Substitutions in a nanobody designed against RelE

The target is the addiction module toxin RelE from Rhodospirillales.

Target sequence: MRVISKKKLRQFWEMQGRENSKTELEVWYDVTNKAQWQHFDDVKQSFGSRVDLAYGKTVFDVRNNKYRLICSIDYQRHGVLVLWIGTHKEYDELNKNKGKKLKEL

Starting nanobody, numbered sequentially along the chain: EVQLVESGGGLVQPGGSLRLSCAASGRTISDYIMGWFRQAPGQEREFVALILWSSPLKDYSDSAKGRFTISRDNAKNTVYLQMNSLKPEDTGVYFCAASEGYDLDWDYWGQGTQVTVSS

Here is the predicted structure of the unmutated complex.
Amino acid sequence: MRVISKKKLRQFWEMQGRENSKTELEVWYDVTNKAQWQHFDDVKQSFGSRVDLAYGKTVFDVRNNKYRLICSIDYQRHGVLVLWIGTHKEYDELNKNKGKKLKEL
Amino acid sequence: EVQLVESGGGLVQPGGSLRLSCAASGRTISDYIMGWFRQAPGQEREFVALILWSSPLKDYSDSAKGRFTISRDNAKNTVYLQMNSLKPEDTGVYFCAASEGYDLDWDYWGQGTQVTVSS
């Protein structure tokens, strides 16, 4: 898949207090960059219980539920757009009120 | 290799609308990630919106969400920014940019078009 972009992942793990996300985000990037997903079931095969759907977006668990990574995926064009990265707590705020802010991503 | 020329800027009242155009030449816009940026006087250039290749996938800054829409017309080799509900803080020079790779290096830039939101 064509991941847009590794810069957003790097900017996140370079933030103070977020350094421990680097190793798993790099693994996530390597797996995703090499993948040829055609539908969500392929994503689920790659990431198992660490991936789910929410309001048409694909949400990944990073570092044992400490961080969330939210993407939009174009399976036809093999694009993965990184929309948002944050802590579990920040994700819970997005998902409040029936996912109001999450839907707006 | 790709040349970008913005147009459609101007003076508009608060609450008004403008449509910016970015005409590309030399290469097809569907080969790039296309983006809009803006720069207010004395400020750093800031991201507004992007659109991926020929994909429908788009991303927006927080300030643009719900008011601005990026789109493209591949036949005209042109990218658009529809700006609605304009505010004085949207004032600035708007730049079109193109990224060749996935890392959003923004390899190519237009000259910019001025948008002024004032009564």
């Amino acid at each position: 898949m064509r991941v847009i972009s590794k810069k957003k992942l790097r900017q996140f793990w370079e933030m103070q207090g977020r350094e421990n996300s680097k190793t798993e985000l790099e693994v996530w990037y390597d797996v995703t960059n090499k993948a040829q997903w055609q539908h969500f079931d392929d994503v689920k095969q790659s990431f198992g219980s660490r991936v789910d759907l929410a309001y048409g977006k694909t949400v990944f668990d990073v570092r044992n539920n400490k961080y969330r990574l939210i993407c939009s995926i174009d399976y036809q064009r093999h694009g993965v757009l990184v929309l948002w990265i944050g802590t579990h707590k920040e994700y819970d705020e997005l998902n409040k009120n029936k996912g109001k802010k999450l839907k707006e991503l | 290799e790709v040349q970008l020329v913005e147009s459609g800027g101007g003076l508009v009242q608060p609450g008004g609308s403008l449509r910016l155009s970015c005409a590309a030449s030399g290469r097809t816009i569907s080969d790039y990630i296309m983006g809009w940026f803006r720069q207010a006087p004395g400020q750093e250039r800031e991201f507004v919106a992007l659109i991926l290749w020929s994909s429908p996938l788009k991303d927006y800054s927080d300030s643009a969400k719900g008011r601005f829409t990026i789109s493209r017309d591949n036949a005209k080799n042109t990218v658009y920014l529809q700006m609605n509900s304009l505010k004085p803080e949207d004032t600035g020079v708007y730049f079109c940019a193109a990224s060749e790779g996935y890392d959003l290096d923004w390899d190519y830039w237009g000259q910019g078009t001025q948008v002024t939101v004032s009564s």

The structures here are all models, so every effect on binding is a prediction rather than a measurement.

Mutant 1. We begin in the nanobody's CDR3 with Y102→F and L104→I, and the predicted effect is strongly negative. In the starting design, Y102 rests against target R2, while L104 lies on target I4 and S5 and makes a backbone hydrogen bond to K7. Removing a hydroxyl and moving a branch look like small changes, yet the mutant cannot be placed reliably on the target. The starting design stays as the current lead.

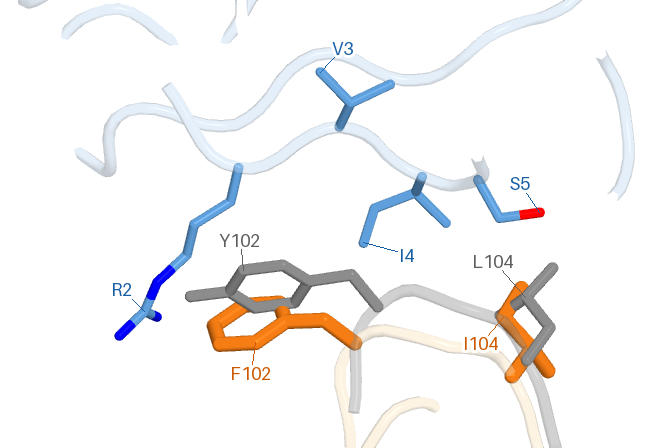
Y102→F and L104→I near target R2, I4 and S5, with old side chains in gray, new ones in orange and target residues in blue. In every panel, a dashed line is a polar contact in that particular model; the text follows the consensus of the predictions, so the two can differ.

Mutant 2. S55→Y in CDR2, with D103→H in CDR3, is predicted to be very damaging. S55 hydrogen-bonds to target D74, and D103 makes a backbone hydrogen bond to target K7. Both new side chains are rings that may need more room, but without a dependable model of the complex we cannot check that.

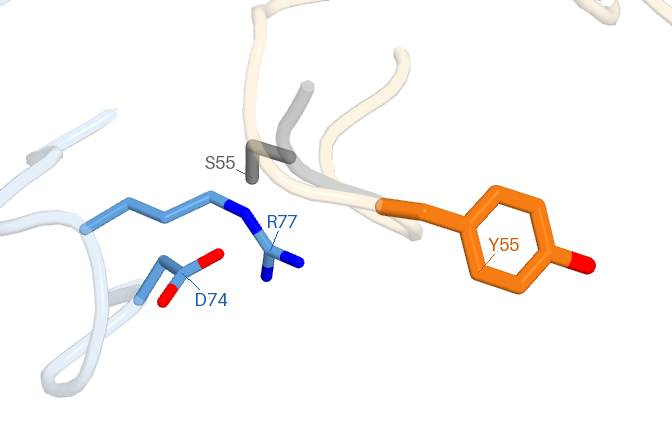
S55→Y beside target D74 and R77, with the mutant superimposed on the earlier design's pose.

Mutant 3. The CDR2 pair L52→V and S55→K is predicted to destabilize the complex severely. L52 touches target I4, which the shorter valine may not reach. Lysine at 55 could in principle trade the serine's hydrogen bond to target D74 for a salt bridge, but the positive target R77 is also close. No clear binding mode emerges.

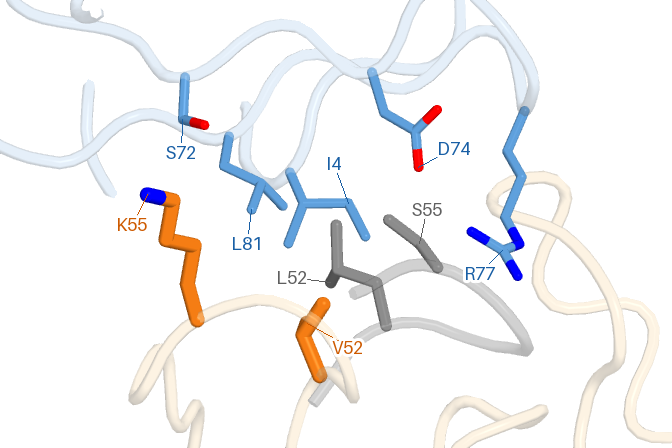
L52→V and S55→K near target I4, D74, R77 and L81.

Mutant 4. For S54→R in CDR2 and D103→F in CDR3, the predicted effect is sharply negative. S54 hydrogen-bonds to target R77, so the substitution puts arginine next to arginine. Phenylalanine meanwhile removes an acid near target K7. Both changes plausibly suit this basic surface poorly, although the mutant's placement is too uncertain to show it.

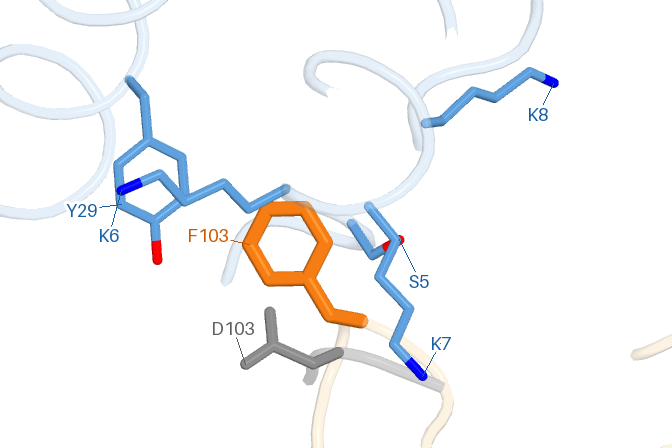
D103→F near target S5, K6, K7 and K8, with the mutant overlaid on the earlier design's pose.

Mutant 5. Next come S54→T and P56→S in CDR2, predicted to be highly damaging. Threonine keeps the hydroxyl available for hydrogen bonding to target R77, and P56 only grazes target D74 and R77. The old contacts therefore do little to explain why the model no longer settles on a pose.

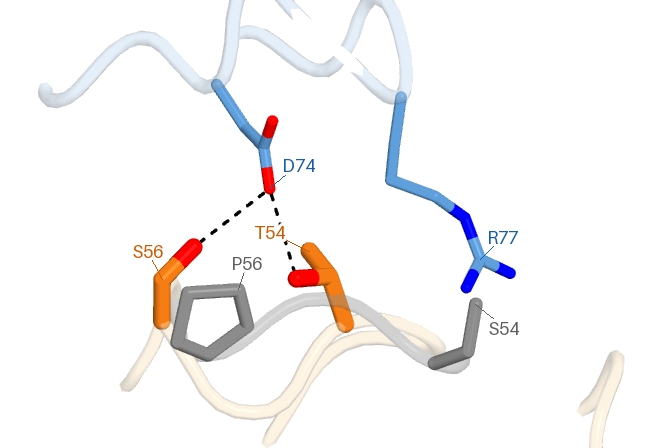
S54→T and P56→S beside target D74 and R77.

Mutant 6. I33→V in CDR1 and L57→Y in CDR2 are predicted to destabilize the complex greatly. I33 sits against target I4, and L57 covers target S72, I73, D74 and L81. Trimming one side chain and enlarging the other may spoil the fit against these strands, but there is no trustworthy structure to inspect.

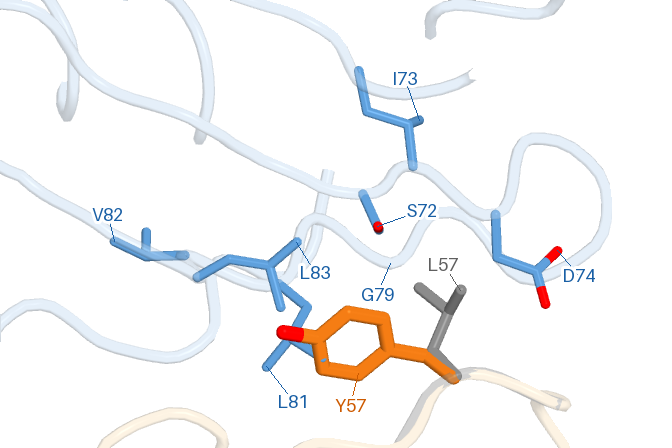
L57→Y among target S72, I73, D74 and L81, with the mutant placed on the earlier design's pose.

Mutant 7. S54→D with P56→D in CDR2 is predicted to be advantageous. D54 keeps the backbone hydrogen bond to target R77 and now also leans against that arginine and forms a salt bridge with it. D56 merely brushes target D74. Elsewhere, binder L50 gains contact with target L81 and binder D59 with target L83, while binder L104 leaves target S5. The charge pairing is a likely contributor, though neither substitution is tested alone. Both carry forward, and this becomes the current lead.

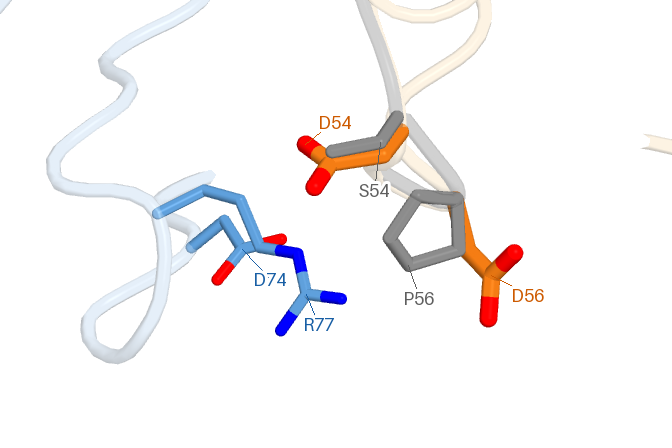
S54→D and P56→D next to target D74 and R77.

Mutant 8. With D56→N in CDR2 and D103→I in CDR3, the predicted effect is strongly negative. In the current lead, D56 only skims target D74, and D103 only skims target S5 and K7, yet the mutant has no well-defined pose. Such light contacts do not explain the result; losing negative charge near a basic surface is one possibility.

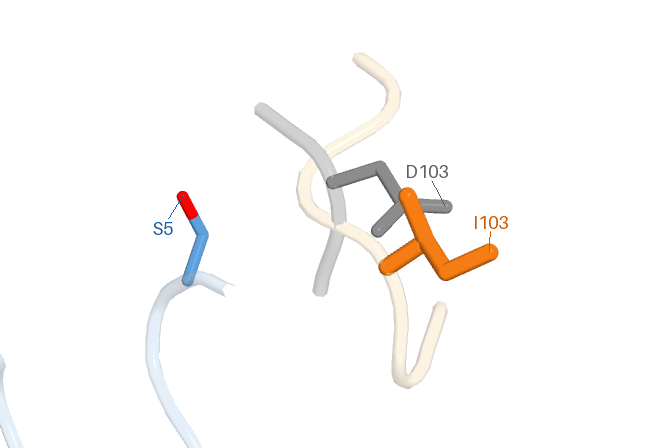
D103→I near target S5.

Mutant 9. S55→P in CDR2, together with L104→D in CDR3, is predicted to stabilize the complex substantially. S55 gives up its hydrogen bond to target D74 and its contact with R77, and the proline makes no lasting contact. Position 104 exchanges leucine's contact with target I4 for an aspartate that nestles against target K6 and K7 and hydrogen-bonds to their backbone. A short carboxylate is well suited to accepting hydrogen bonds from backbone amides at the start of a helix. The pose also shifts: target R77 now meets binder W53, makes a backbone hydrogen bond with binder S30 and forms a salt bridge with binder D31. Binder D54 moves from target R77 to D74, binder L52 leaves target I4, and binder L50 leaves target L81. We cannot divide the credit between the substitutions, and both join the current lead.

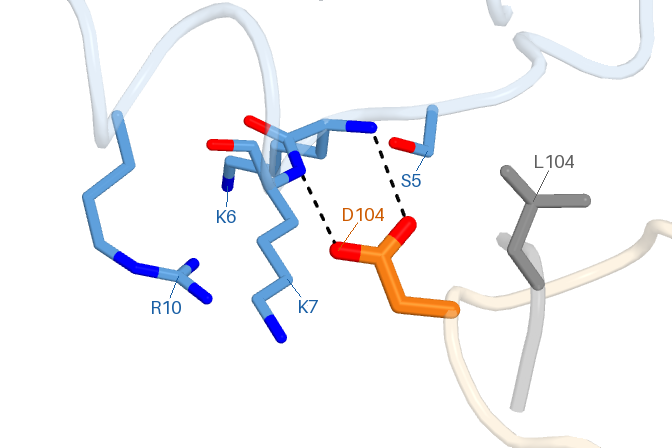
L104→D near target S5, K6, K7 and R10, with the earlier binder superimposed on the mutant's pose.

Mutant 10. D54→N in CDR2 and D104→E in CDR3 are predicted to be very damaging. D54 makes a backbone hydrogen bond to target D74 despite their like charges; asparagine removes the repulsion but hardly reaches that residue. The longer E104 still touches target K7 and gains a salt bridge with R10, but loses the hydrogen bonds to the backbone of K6 and K7. Precise geometry appears to matter more here than a new charge pair.

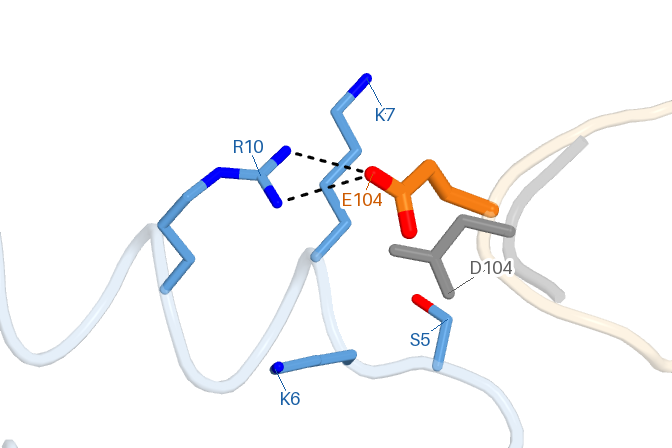
D104→E near target S5, K6, K7 and R10.

Mutant 11. The predicted effect of D31→N in CDR1 and D56→R in CDR2 is heavily negative. The salt bridge from D31 to target R77 becomes a hydrogen bond from a neutral amide, and binder E100 loses its backbone hydrogen bond to target R2. Position 56 has no persistent contact before or after. The lost salt bridge is the natural suspect, though the charge reversal at 56 could also act at a distance.

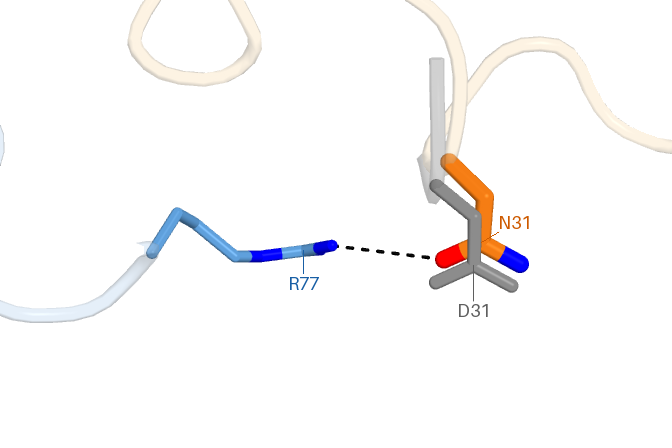
D31→N beside target R77.

Mutant 12. L52→Y and D54→E, both in CDR2, are predicted to destabilize the complex severely. In the current lead, L52 lies against target L81, and D54 has its backbone hydrogen bond to target D74. Tyrosine adds bulk, and glutamate extends a negative charge already near an acid. Either might disturb the loop, but the resulting pose is too uncertain to tell.

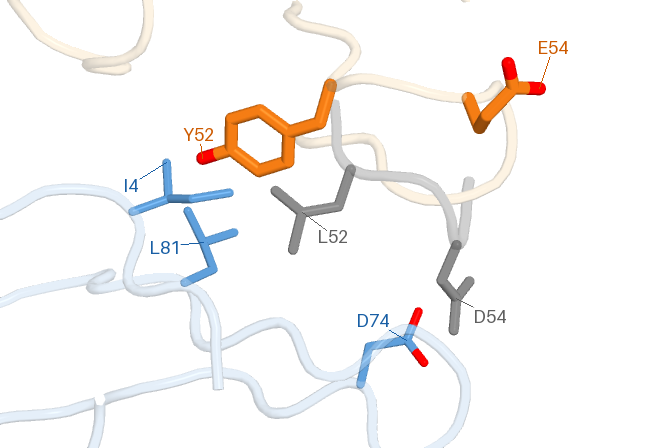
L52→Y and D54→E near target I4, D74 and L81.

Mutant 13. For D54→Q in CDR2 with Y102→L in CDR3, the predicted effect is strongly negative. Q54 touches target D74 without the backbone hydrogen bond, and L102 keeps only a trace of the tyrosine's contact with target R2. Binder G101 gains a backbone hydrogen bond to R2, but binder L57 loses target S72 and binder D104 no longer rests against target K6. As in mutant 10, neutralizing position 54 does not rescue the pair.

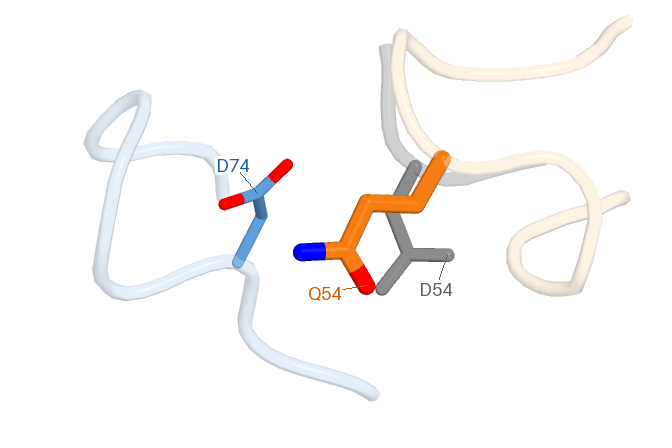
D54→Q beside target D74.

Mutant 14. L57→I in CDR2 and Y102→T in CDR3 are predicted to be damaging, though not drastically. Isoleucine keeps target D74 and trades S72 for L81, which binder L50 also reaches. Threonine scarcely meets target R2, and framework K65 of the binder loses its hydrogen bond to the backbone of target E104. A small side chain probably cannot replace the broad face that tyrosine offers an arginine.

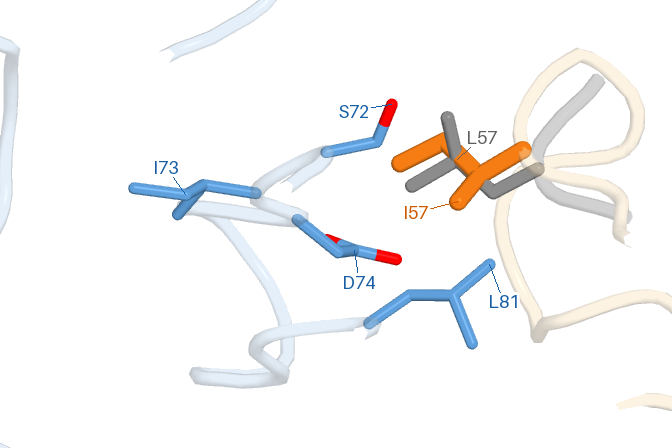
L57→I among target S72, I73, D74 and L81.

Mutant 15. D31→G in CDR1, paired with E100→Q in CDR3, is predicted to be highly damaging. Glycine gives up the salt bridge and is left only brushing target R77, whereas Q100 preserves the backbone hydrogen bond to target R2. Read alongside mutant 11, this points toward the acid at 31, although position 100 loses a charge too.

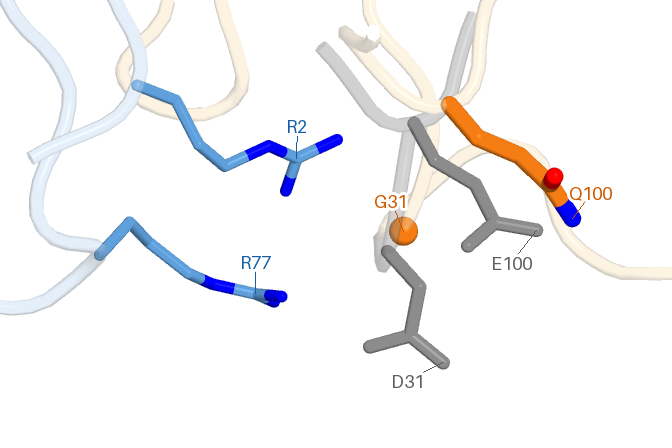
E100→Q and D31→G near target R2 and R77.

Mutant 16. Combining L52→Y and L57→R in CDR2 is predicted to destabilize the complex greatly. L52 contacts target L81, and L57 lies over target S72 and D74. Arginine might be expected to pair with that aspartate, but no reliable pose appears. Larger, more polar side chains may simply fit badly against these strands.

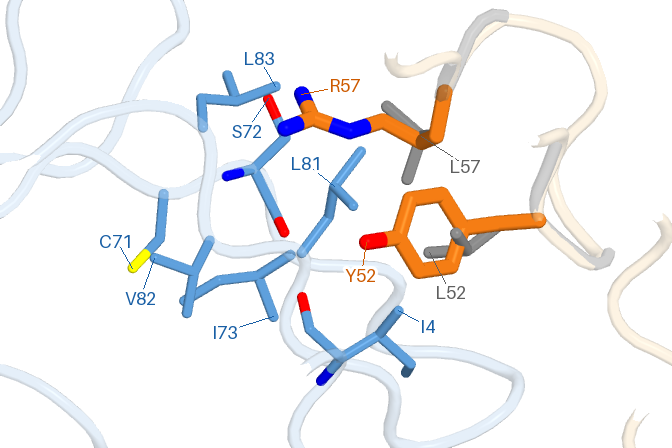
L57→R and L52→Y near target I4, S72, I73 and L81, with the mutant overlaid on the earlier design's pose.

Mutant 17. Here we have W53→Y in CDR2 and Y102→F in CDR3, and the predicted effect is sharply negative. W53 spans target R2, I4, R77 and G79, while Y102 also leans on R2. Both positions stay aromatic, yet the model cannot place the binder with any certainty. The breadth of the tryptophan, the tyrosine's hydroxyl, or both may matter.

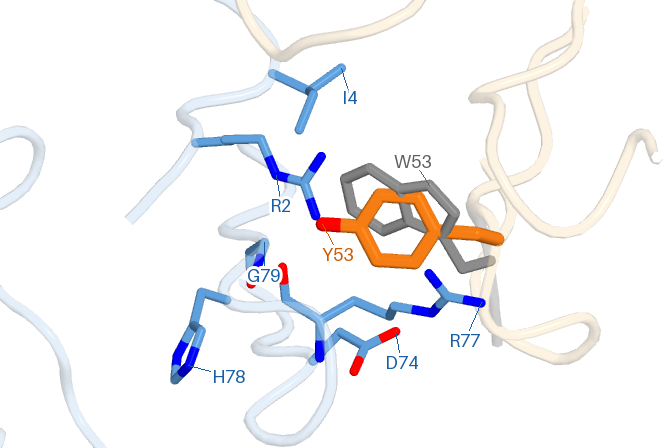
W53→Y among target R2, I4, R77 and G79, with the mutant superimposed on the earlier design's pose.

Mutant 18. L57→Y in CDR2 with Y102→L in CDR3 is predicted to be very damaging. A ring replaces the leucine lying on target S72 and D74, and a leucine replaces the ring beside target R2. As with the same substitution at 57 in mutant 6, the binding mode is unresolved, which suggests limited room there.

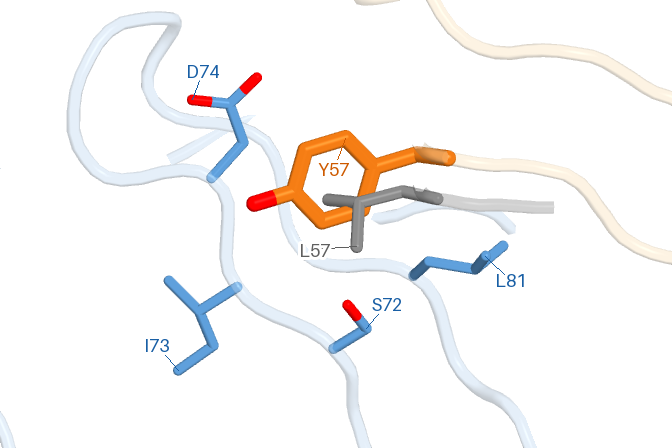
L57→Y near target S72, I73, D74 and L81.

Mutant 19. With L57→I in CDR2 and Y102→S in CDR3, the predicted effect is negative, on the moderate scale of mutant 14. I57 again trades target S72 for L81, joined there by binder L50, and serine only grazes target R2. Binder D104 gains a hydrogen bond to target S5 but loses its hold on K6, including the hydrogen bond to that residue's backbone. The current lead stands.

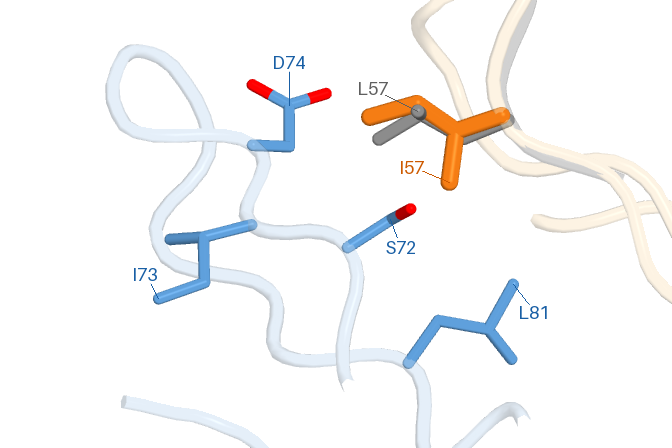
L57→I beside target S72, I73, D74 and L81.

The best design overall is mutant 9, carrying S54→D, S55→P, P56→D and L104→D. It is predicted to bind far better than the starting design, and its interface is modeled with confidence.

Final sequence: EVQLVESGGGLVQPGGSLRLSCAASGRTISDYIMGWFRQAPGQEREFVALILWDPDLKDYSDSAKGRFTISRDNAKNTVYLQMNSLKPEDTGVYFCAASEGYDDDWDYWGQGTQVTVSS

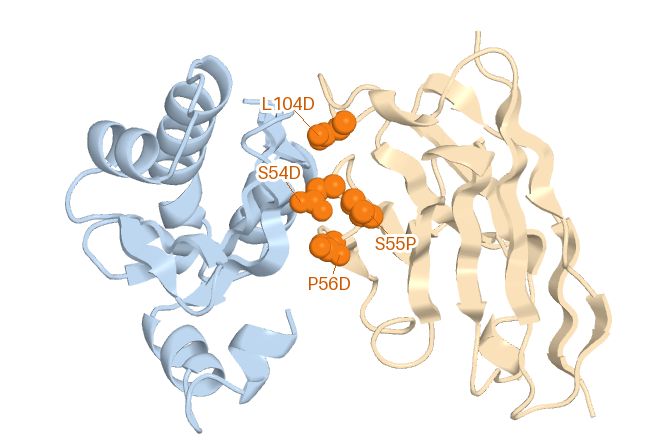
The whole final complex, with the target in pale blue, the binder in pale orange and the side chains that differ from the start as orange spheres.

So what does RelE want from a binder? Because the substitutions come in pairs, each preference is an inference. The predictions favor acids placed precisely around its basic surface: binder D31 paired with target R77, binder D59 paired with target K8 while touching L81 and L83, and a short aspartate at binder position 104 to meet the backbone of target K6 and K7. They favor broad aromatic side chains, with binder W53 across target R2, I4, R77 and G79, and binder Y102 against R2. On the strands they favor aliphatic ones: binder I33 and L50 on target I4, L52 on target L81, and L57 on target S72 and D74. Backbone hydrogen bonds involving binder S30, D54, K65 and E100 complete the modeled interface.

The predictions also favor keeping the D54, P55, D56 stretch of CDR2, even though D54 sits near a like charge and the other two make no steady contact. They argue against neutralizing the binder's acids, lengthening the aspartates at 54 or 104, putting bulky side chains at 52 or 57, and replacing W53 or Y102, even with another ring.